The target is an HD domain-containing protein from Pseudoalteromonas, possibly a single domain of a longer chain. The site is mostly helical, with adjoining loops, and mixes hydrophobic side chains with charged ones.

Target sequence: MNAIAQIKQLFEQYGHATYDEACSQIYHAEQCATLAKENGYDQATQIAAFLHDIGHFVAQSQNNPDFTPQGYSNHGDLGADHLTQLGFDRAVTMLVRKHVDAKRYLVSIDEEYYQTLSPASQLTLTRQGGKMSSVELAAFSKLPELDAIIALRRFDDLGKDPSLAVLPSSYWFSQIEAYLAS

Starting minibinder, 94 residues: GALVARIVARDEAELQRVLKDLGIIAWWASRKNIDAEIETRRRLDDDGREPVFEVTIRLRARDAEGREVPMKDEVRKKLRQVIAMYPGAKISGE

In silico complex, binder last:
């Protein structure tokens, strides 16, 4: 099964899950990608925004024992690894891989941001490793993709809207197919 | 009232990143009939020693006739959350 067919199948089978959010995962993907496009981000960033949570679907398809009703905690690495196997380049996979750690980064550099997190989000932050150590912070701060990773986190938070107008998944699947052919 | 955030940028590169990030928030807010006004000024930092850029975003909810109305609590909370993701943001307004 080729790359786009595998991606479509994952969204068909698992994309209706909400993970306790206001919208389905497929609508979330559509919103994040639309935000990236409408705000002038490049095609790789738009595709990364659409695909950033695909690791949840991969974990479900593999019957991962650590999957919970809130999804898979390490979905950034799992999603990035899967997309690498499908032929995506670093411009997409690095954003997907690092978007989970973006929360850890933000709380490490901004005490106000930590205070805005819900009690549940503060708890999951602890499970994800908490504040970054000085070594982790230095390494994360040097990522060439840092600005795009932070933007993706922002799309992620804004892209949970119950009624935002979006470009549909059929558009994004076409863009992904074109991206892989180029 | 207006939701107001102030962000300090220490140089031109940081200023351009802040303006791009606020543009994302402004675009999302416009889908909710919330006007965004963004302005930049130069000032000295809090110690009075170094010039910085201060970027202010003011967000005001409008009704269908363009009149200012109270922002819905859920939208206000989301905007505060997303603005607070930007390092060093100072948020005010109720």

All structures and binding effects here were computed rather than measured, so they may be mistaken.

At the start, the binder's first helix laid Ile24, Trp27 and Trp28 against a target surface that included Leu35, Tyr41, Phe155 and Leu158. Its second helix and the following loop ran past target Arg154 and Asp157 toward Tyr113 and Asp110. Each candidate was compared with the baseline, the best design up to that point.

My read on the first candidate, Ile25Asn + Tyr86Leu, was a large predicted loss in affinity. Both original residues had only grazed target Arg154, with Tyr86 also near Asp110, yet no reliable complex could be modelled. Such light contacts did not explain the loss, and the starting design stayed.

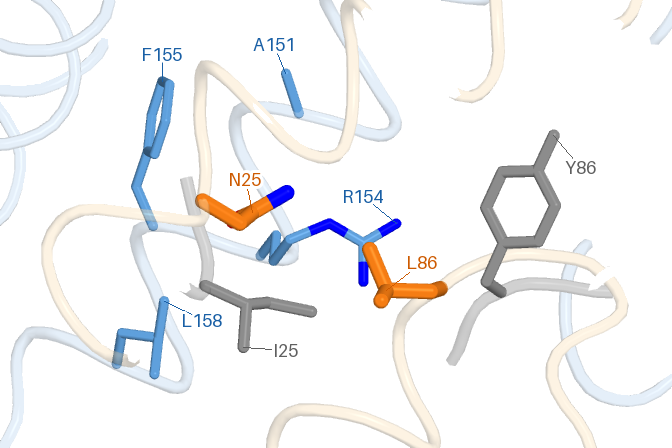
Ile25Asn + Tyr86Leu overlaid on the earlier pose near target Arg154 and Leu158, with old side chains gray, new ones orange and target residues blue. In every panel, a dashed line is a polar contact in that particular model; the discussion ignores those that don't recur across predictions.

The predicted effect of Thr56Val + Ala84Glu on binding was positive. Binder position 56, on a strand, made no lasting contact either way. In the loop, Ala84 had rested on target Thr116, whereas glutamate only brushed Tyr113, and binder Arg17 lost its salt bridge to target Asp147. The contacts offered no clear reason for the gain, but the pair became the baseline.

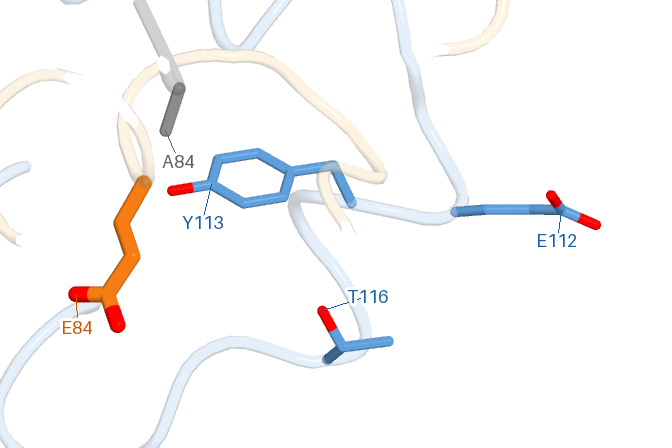
Ala84Glu beside target Glu112, Tyr113 and Thr116.

Glu84Ala + Gly93Leu left the binder predicted to bind about as well as before. The restored alanine leaned on target Glu112, while strand position 93 stayed off the interface. Binder Arg17 regained its salt bridge, but Ile24 slipped off target Ala151 and Arg154. The tie suggested that Glu84 was dispensable, though the baseline did not change.

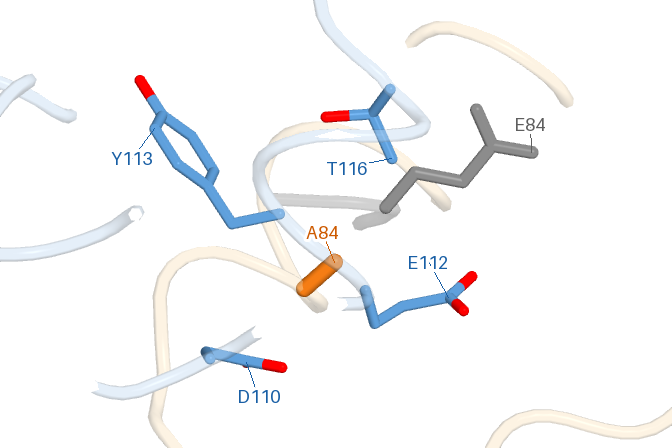
Glu84Ala near target Asp110, Glu112 and Tyr113.

Against the baseline, Ile25Tyr + Glu84Ala + Gly93Leu likely won on binding, by a wide margin. The pose shifted, settling Ala84 against target Leu106, Asp110 and Tyr113, and binder Lys32 packed against target Asp161. Since the other two substitutions had only tied, the difference pointed to Tyr25. Like the isoleucine, it hardly reached target Leu158, so it may have acted indirectly, through how the binder sat. All three were carried forward.

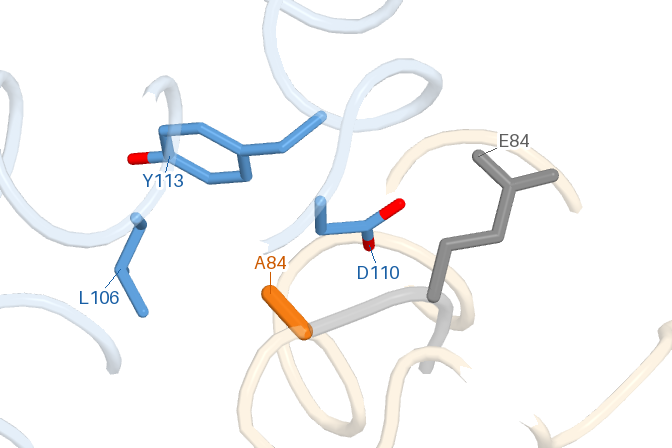
Glu84Ala with target Leu106, Asp110 and Tyr113, the old binder overlaid on the new pose.

Tyr25Trp + Lys32His + Val82Glu read as a probable steep drop in affinity, with no dependable pose. Binder Lys32 had formed a salt bridge with target Asp161 and a hydrogen bond with Ser163, which a shorter, mostly neutral histidine would struggle to keep. Glu82 put a charge where valine had met target Leu158. Either could have hurt, as could the bulkier Trp25.

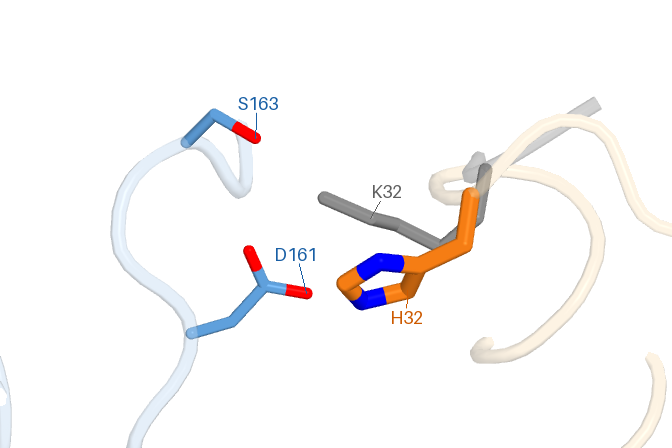
Lys32His overlaid on the earlier pose beside target Asp161 and Ser163.

Glu39Arg + Val82Gln had a strongly negative computed effect on binding. Binder position 39 lay on a strand, clear of the target. Gln82, in the second helix, still touched target Leu158 but lacked the valine's backbone hydrogen bond to Arg154. Binder Arg80 also lost its salt bridge to target Asp110, suggesting that this end of the interface had loosened.

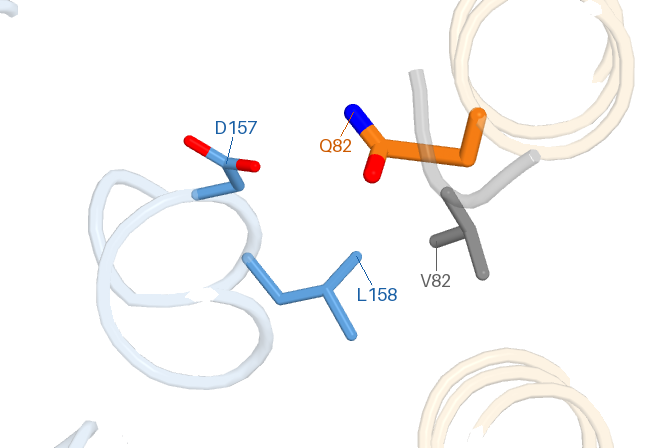
Val82Gln near target Asp157 and Leu158, the old binder overlaid on the new pose.

Lys78Ile + Ala84Met made the binder a much weaker one in the prediction. Lys78 had lain along target Leu158 and hydrogen-bonded to the backbone of Asp157, a bond that an isoleucine side chain cannot make. Met84 only skimmed target Asp110 and Glu112, perhaps unable to fit where alanine had nestled. New contacts from binder Tyr25 to target Arg154 and Leu158 did not make up the difference.

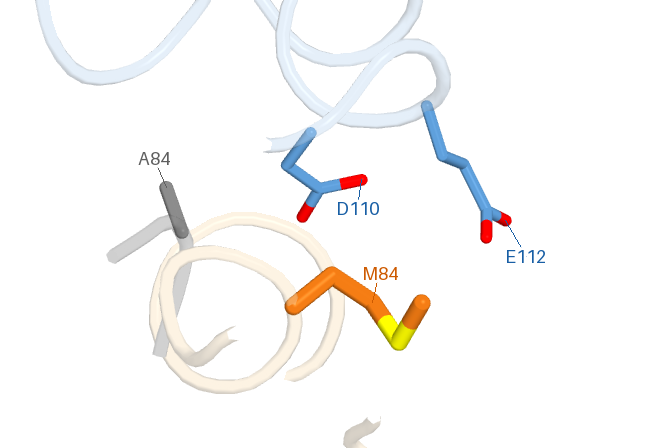
Ala84Met near target Asp110 and Glu112, the old binder overlaid on the new pose.

Set against the baseline, Ile24Trp was expected to lose heavily on binding. The isoleucine had fitted among target Asn39, Tyr41 and Phe155, and with tryptophan no convincing pose emerged. As this substitution came alone, the likely lesson was that the pocket suits a compact hydrophobic side chain and has no room for a double ring.

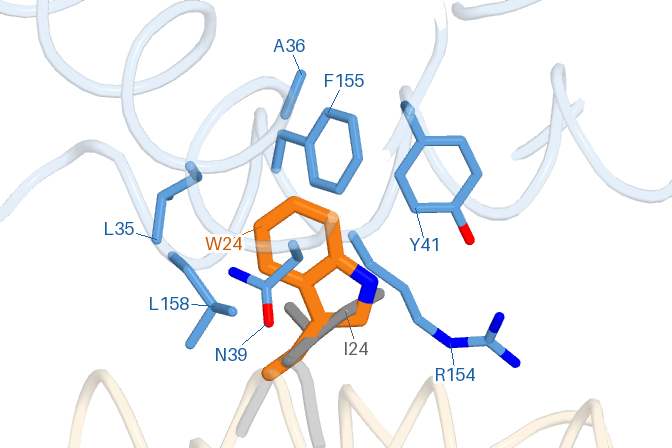
Ile24Trp among target Asn39, Tyr41, Arg154 and Phe155.

I read Met85Gly as a probable gain in affinity. The methionine had reached from the binder's loop to target Tyr105, Leu106 and Ile150. Glycine gave up that packing but formed a backbone hydrogen bond to target Asp110, while neighboring Ala84 gained one to Arg154. A smaller, more flexible residue apparently let the main chain approach its polar partners. This became the new baseline.

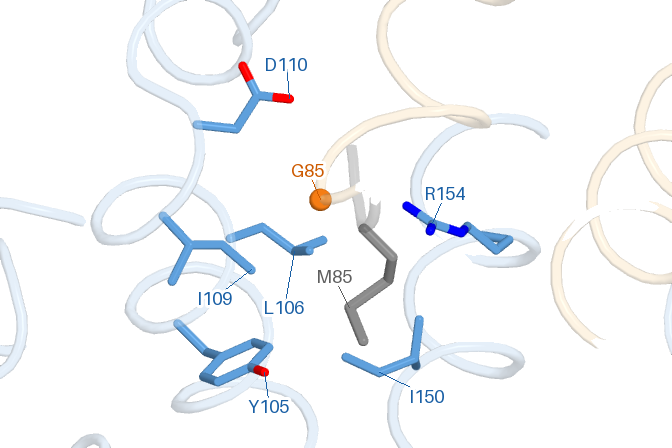
Met85Gly with target Tyr105, Leu106, Asp110 and Ile150.

The modelled effect of Val82Lys + Tyr86His on binding was sharply negative. Val82 had packed against target Arg154 and hydrogen-bonded to it through the backbone, whereas lysine lay against Asp157 and Leu158 instead. His86 remained as peripheral as the tyrosine. The pose moved, and binder Ile24 came away from target Tyr41 and Arg154, so the damage seemed to reach the first helix too.

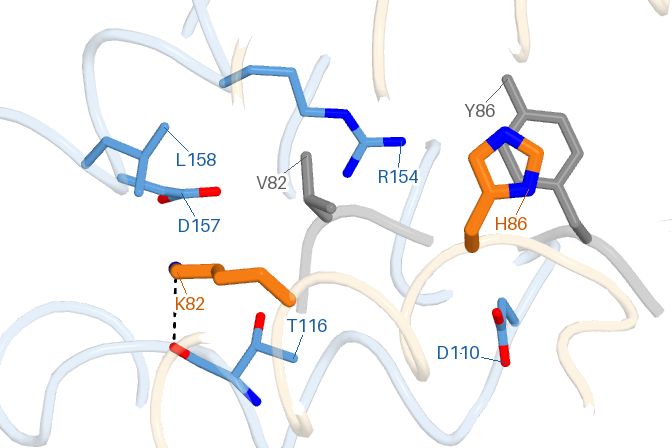
Val82Lys + Tyr86His near target Asp110, Arg154, Asp157 and Leu158, the old binder overlaid on the new pose.

With Lys20Pro + Glu74Ser + Lys78Ala, the binder was predicted to bind far worse. Binder positions 20 and 74 had made only glancing contact with target Tyr41 and Lys160, respectively, though proline can disrupt a helix regardless. Ala78 lost the lysine's hydrogen bond to target Asp157 and most of its contact with Leu158. The blame could not be divided among them.

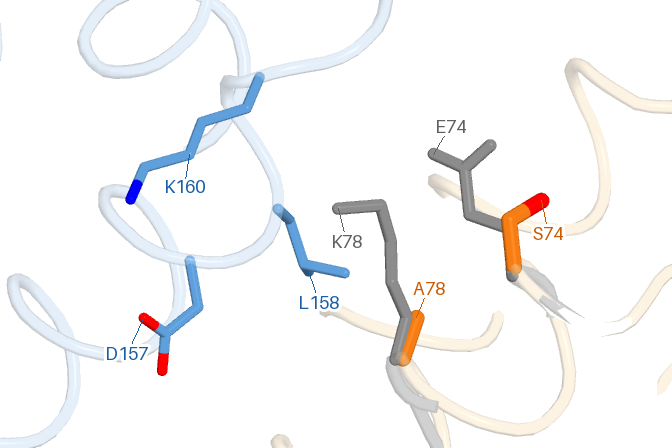
Lys78Ala + Glu74Ser beside target Asp157, Leu158 and Lys160.

Next to the baseline, Tyr25Ile + Trp28Met + Gln81Lys likely lost a great deal of affinity. Met28 kept hydrophobic contact with target Leu158 but could not replace the tryptophan's hydrogen bond to Asp161. Lys81 held on to the backbone of target Thr116, yet lost the glutamine's bond to that residue's side chain and its packing on Tyr113. Ile25 made no lasting contact, and it also undid a substitution that had seemed helpful.

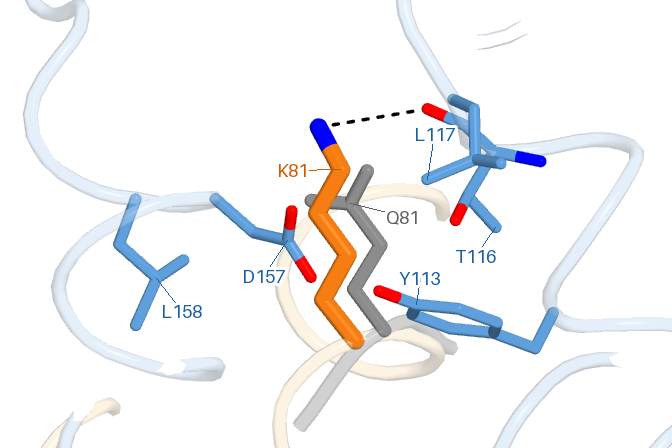
Gln81Lys among target Tyr113, Thr116 and Asp157.

My reading of Gln81Asp + Ala84Glu was a probable large loss in affinity. Asp81 dropped the glutamine's hydrogen bonds to target Thr116. Glu84 gained a salt bridge with target Arg153, but both new carboxylates sat close to target Asp157, where repulsion plausibly outweighed it. Glu84 had been tolerated in an earlier pose, so its effect probably depended on its surroundings.

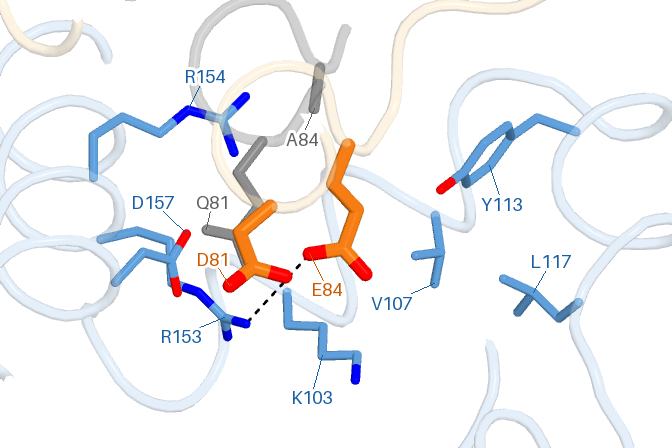
Gln81Asp + Ala84Glu near target Tyr113, Arg153, Arg154 and Asp157.

The computed effect of Arg31Glu on binding was severely negative, and no trustworthy complex was found. In the first helix, the arginine's long side chain had rested on target Leu164. Glutamate is shorter and reverses the charge near a site containing target Glu38 and Asp161, so lost packing and repulsion were both plausible causes.

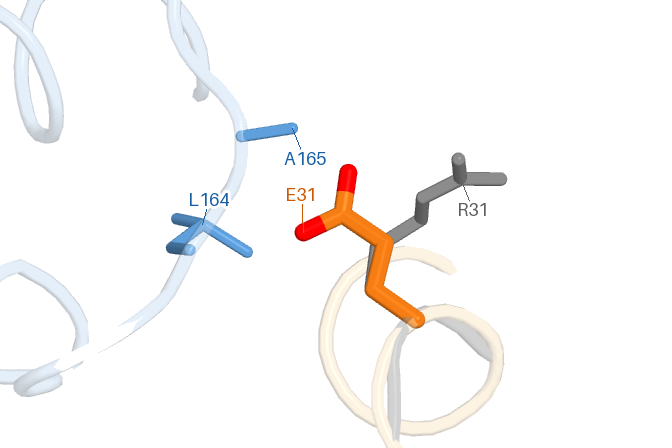
Arg31Glu overlaid on the earlier pose beside target Leu164 and Ala165.

Trp27Val + Lys78Met gave a binder expected to bind much less well. The tryptophan had spanned target Leu35, Glu38 and Leu164, while the small valine reached only Glu38 and Asn39. Met78 preserved the packing on target Leu158 but not the hydrogen bond to Asp157. A new salt bridge from binder Arg31 to target Glu38 was not enough to compensate.

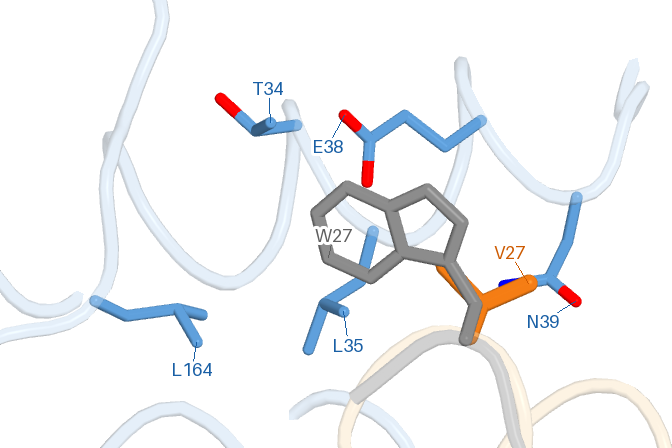
Trp27Val among target Leu35, Glu38, Asn39 and Leu164.

Compared with the baseline, Trp27Glu + Lys78Glu likely lost badly on binding, leaving no credible pose. The pair removed the ring that had covered target Leu35 and Leu164, along with the lysine's bond to the Asp157 backbone. It also placed acids where the old residues had met target Glu38 and Asp157, which probably added repulsion.

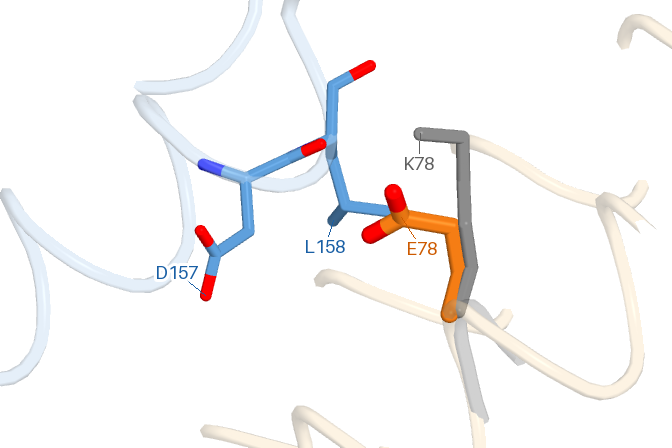
Lys78Glu overlaid on the earlier pose near target Asp157 and Leu158.

The best design overall was therefore the Met85Gly candidate, carrying Ile25Tyr + Thr56Val + Met85Gly + Gly93Leu relative to the start. It was predicted to bind far better than the starting design, with a confidently modelled interface.

Final sequence: GALVARIVARDEAELQRVLKDLGIYAWWASRKNIDAEIETRRRLDDDGREPVFEVVIRLRARDAEGREVPMKDEVRKKLRQVIAGYPGAKISLE

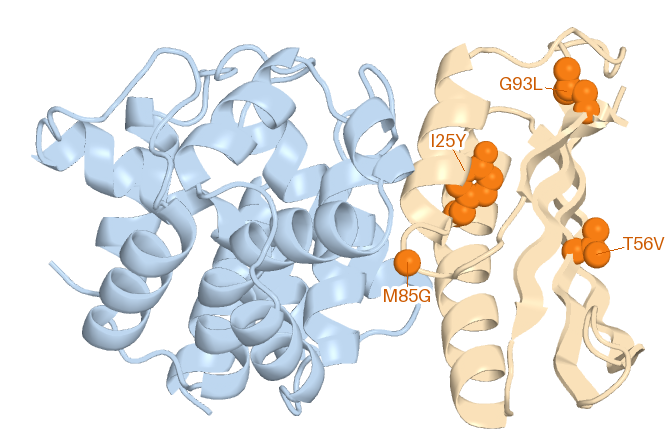
The final complex, with the target pale blue, the binder pale orange and side chains that differ from the start as orange spheres.

On the binder's first helix, the predictions favored compact Ile24 in the pocket by target Tyr41 and Phe155, tyrosine at 25, and broad rings at Trp27 and Trp28 over the target's leucines. They also favored long, positive side chains at Arg31 and Lys32, beside target Leu164 and Asp161, while binder Asp21 paired with target Arg154.

On the second helix, they favored Lys78 for both packing and hydrogen bonding, Arg80 facing target Asp110 and Glu112, neutral Gln81 against target Thr116, and small hydrophobic Val82. In the loop, Ala84 and Gly85 let the backbone bond to target Arg154 and Asp110. Evidence from single substitutions covered positions 24, 31 and 85, plus 25 by comparison, and the rest was inferred from contacts and combined changes. The predictions argued against extra bulk at 24 or 85, shrinking the tryptophans, lengthening Val82, and placing acids near target Glu38, Asp157 or Asp161.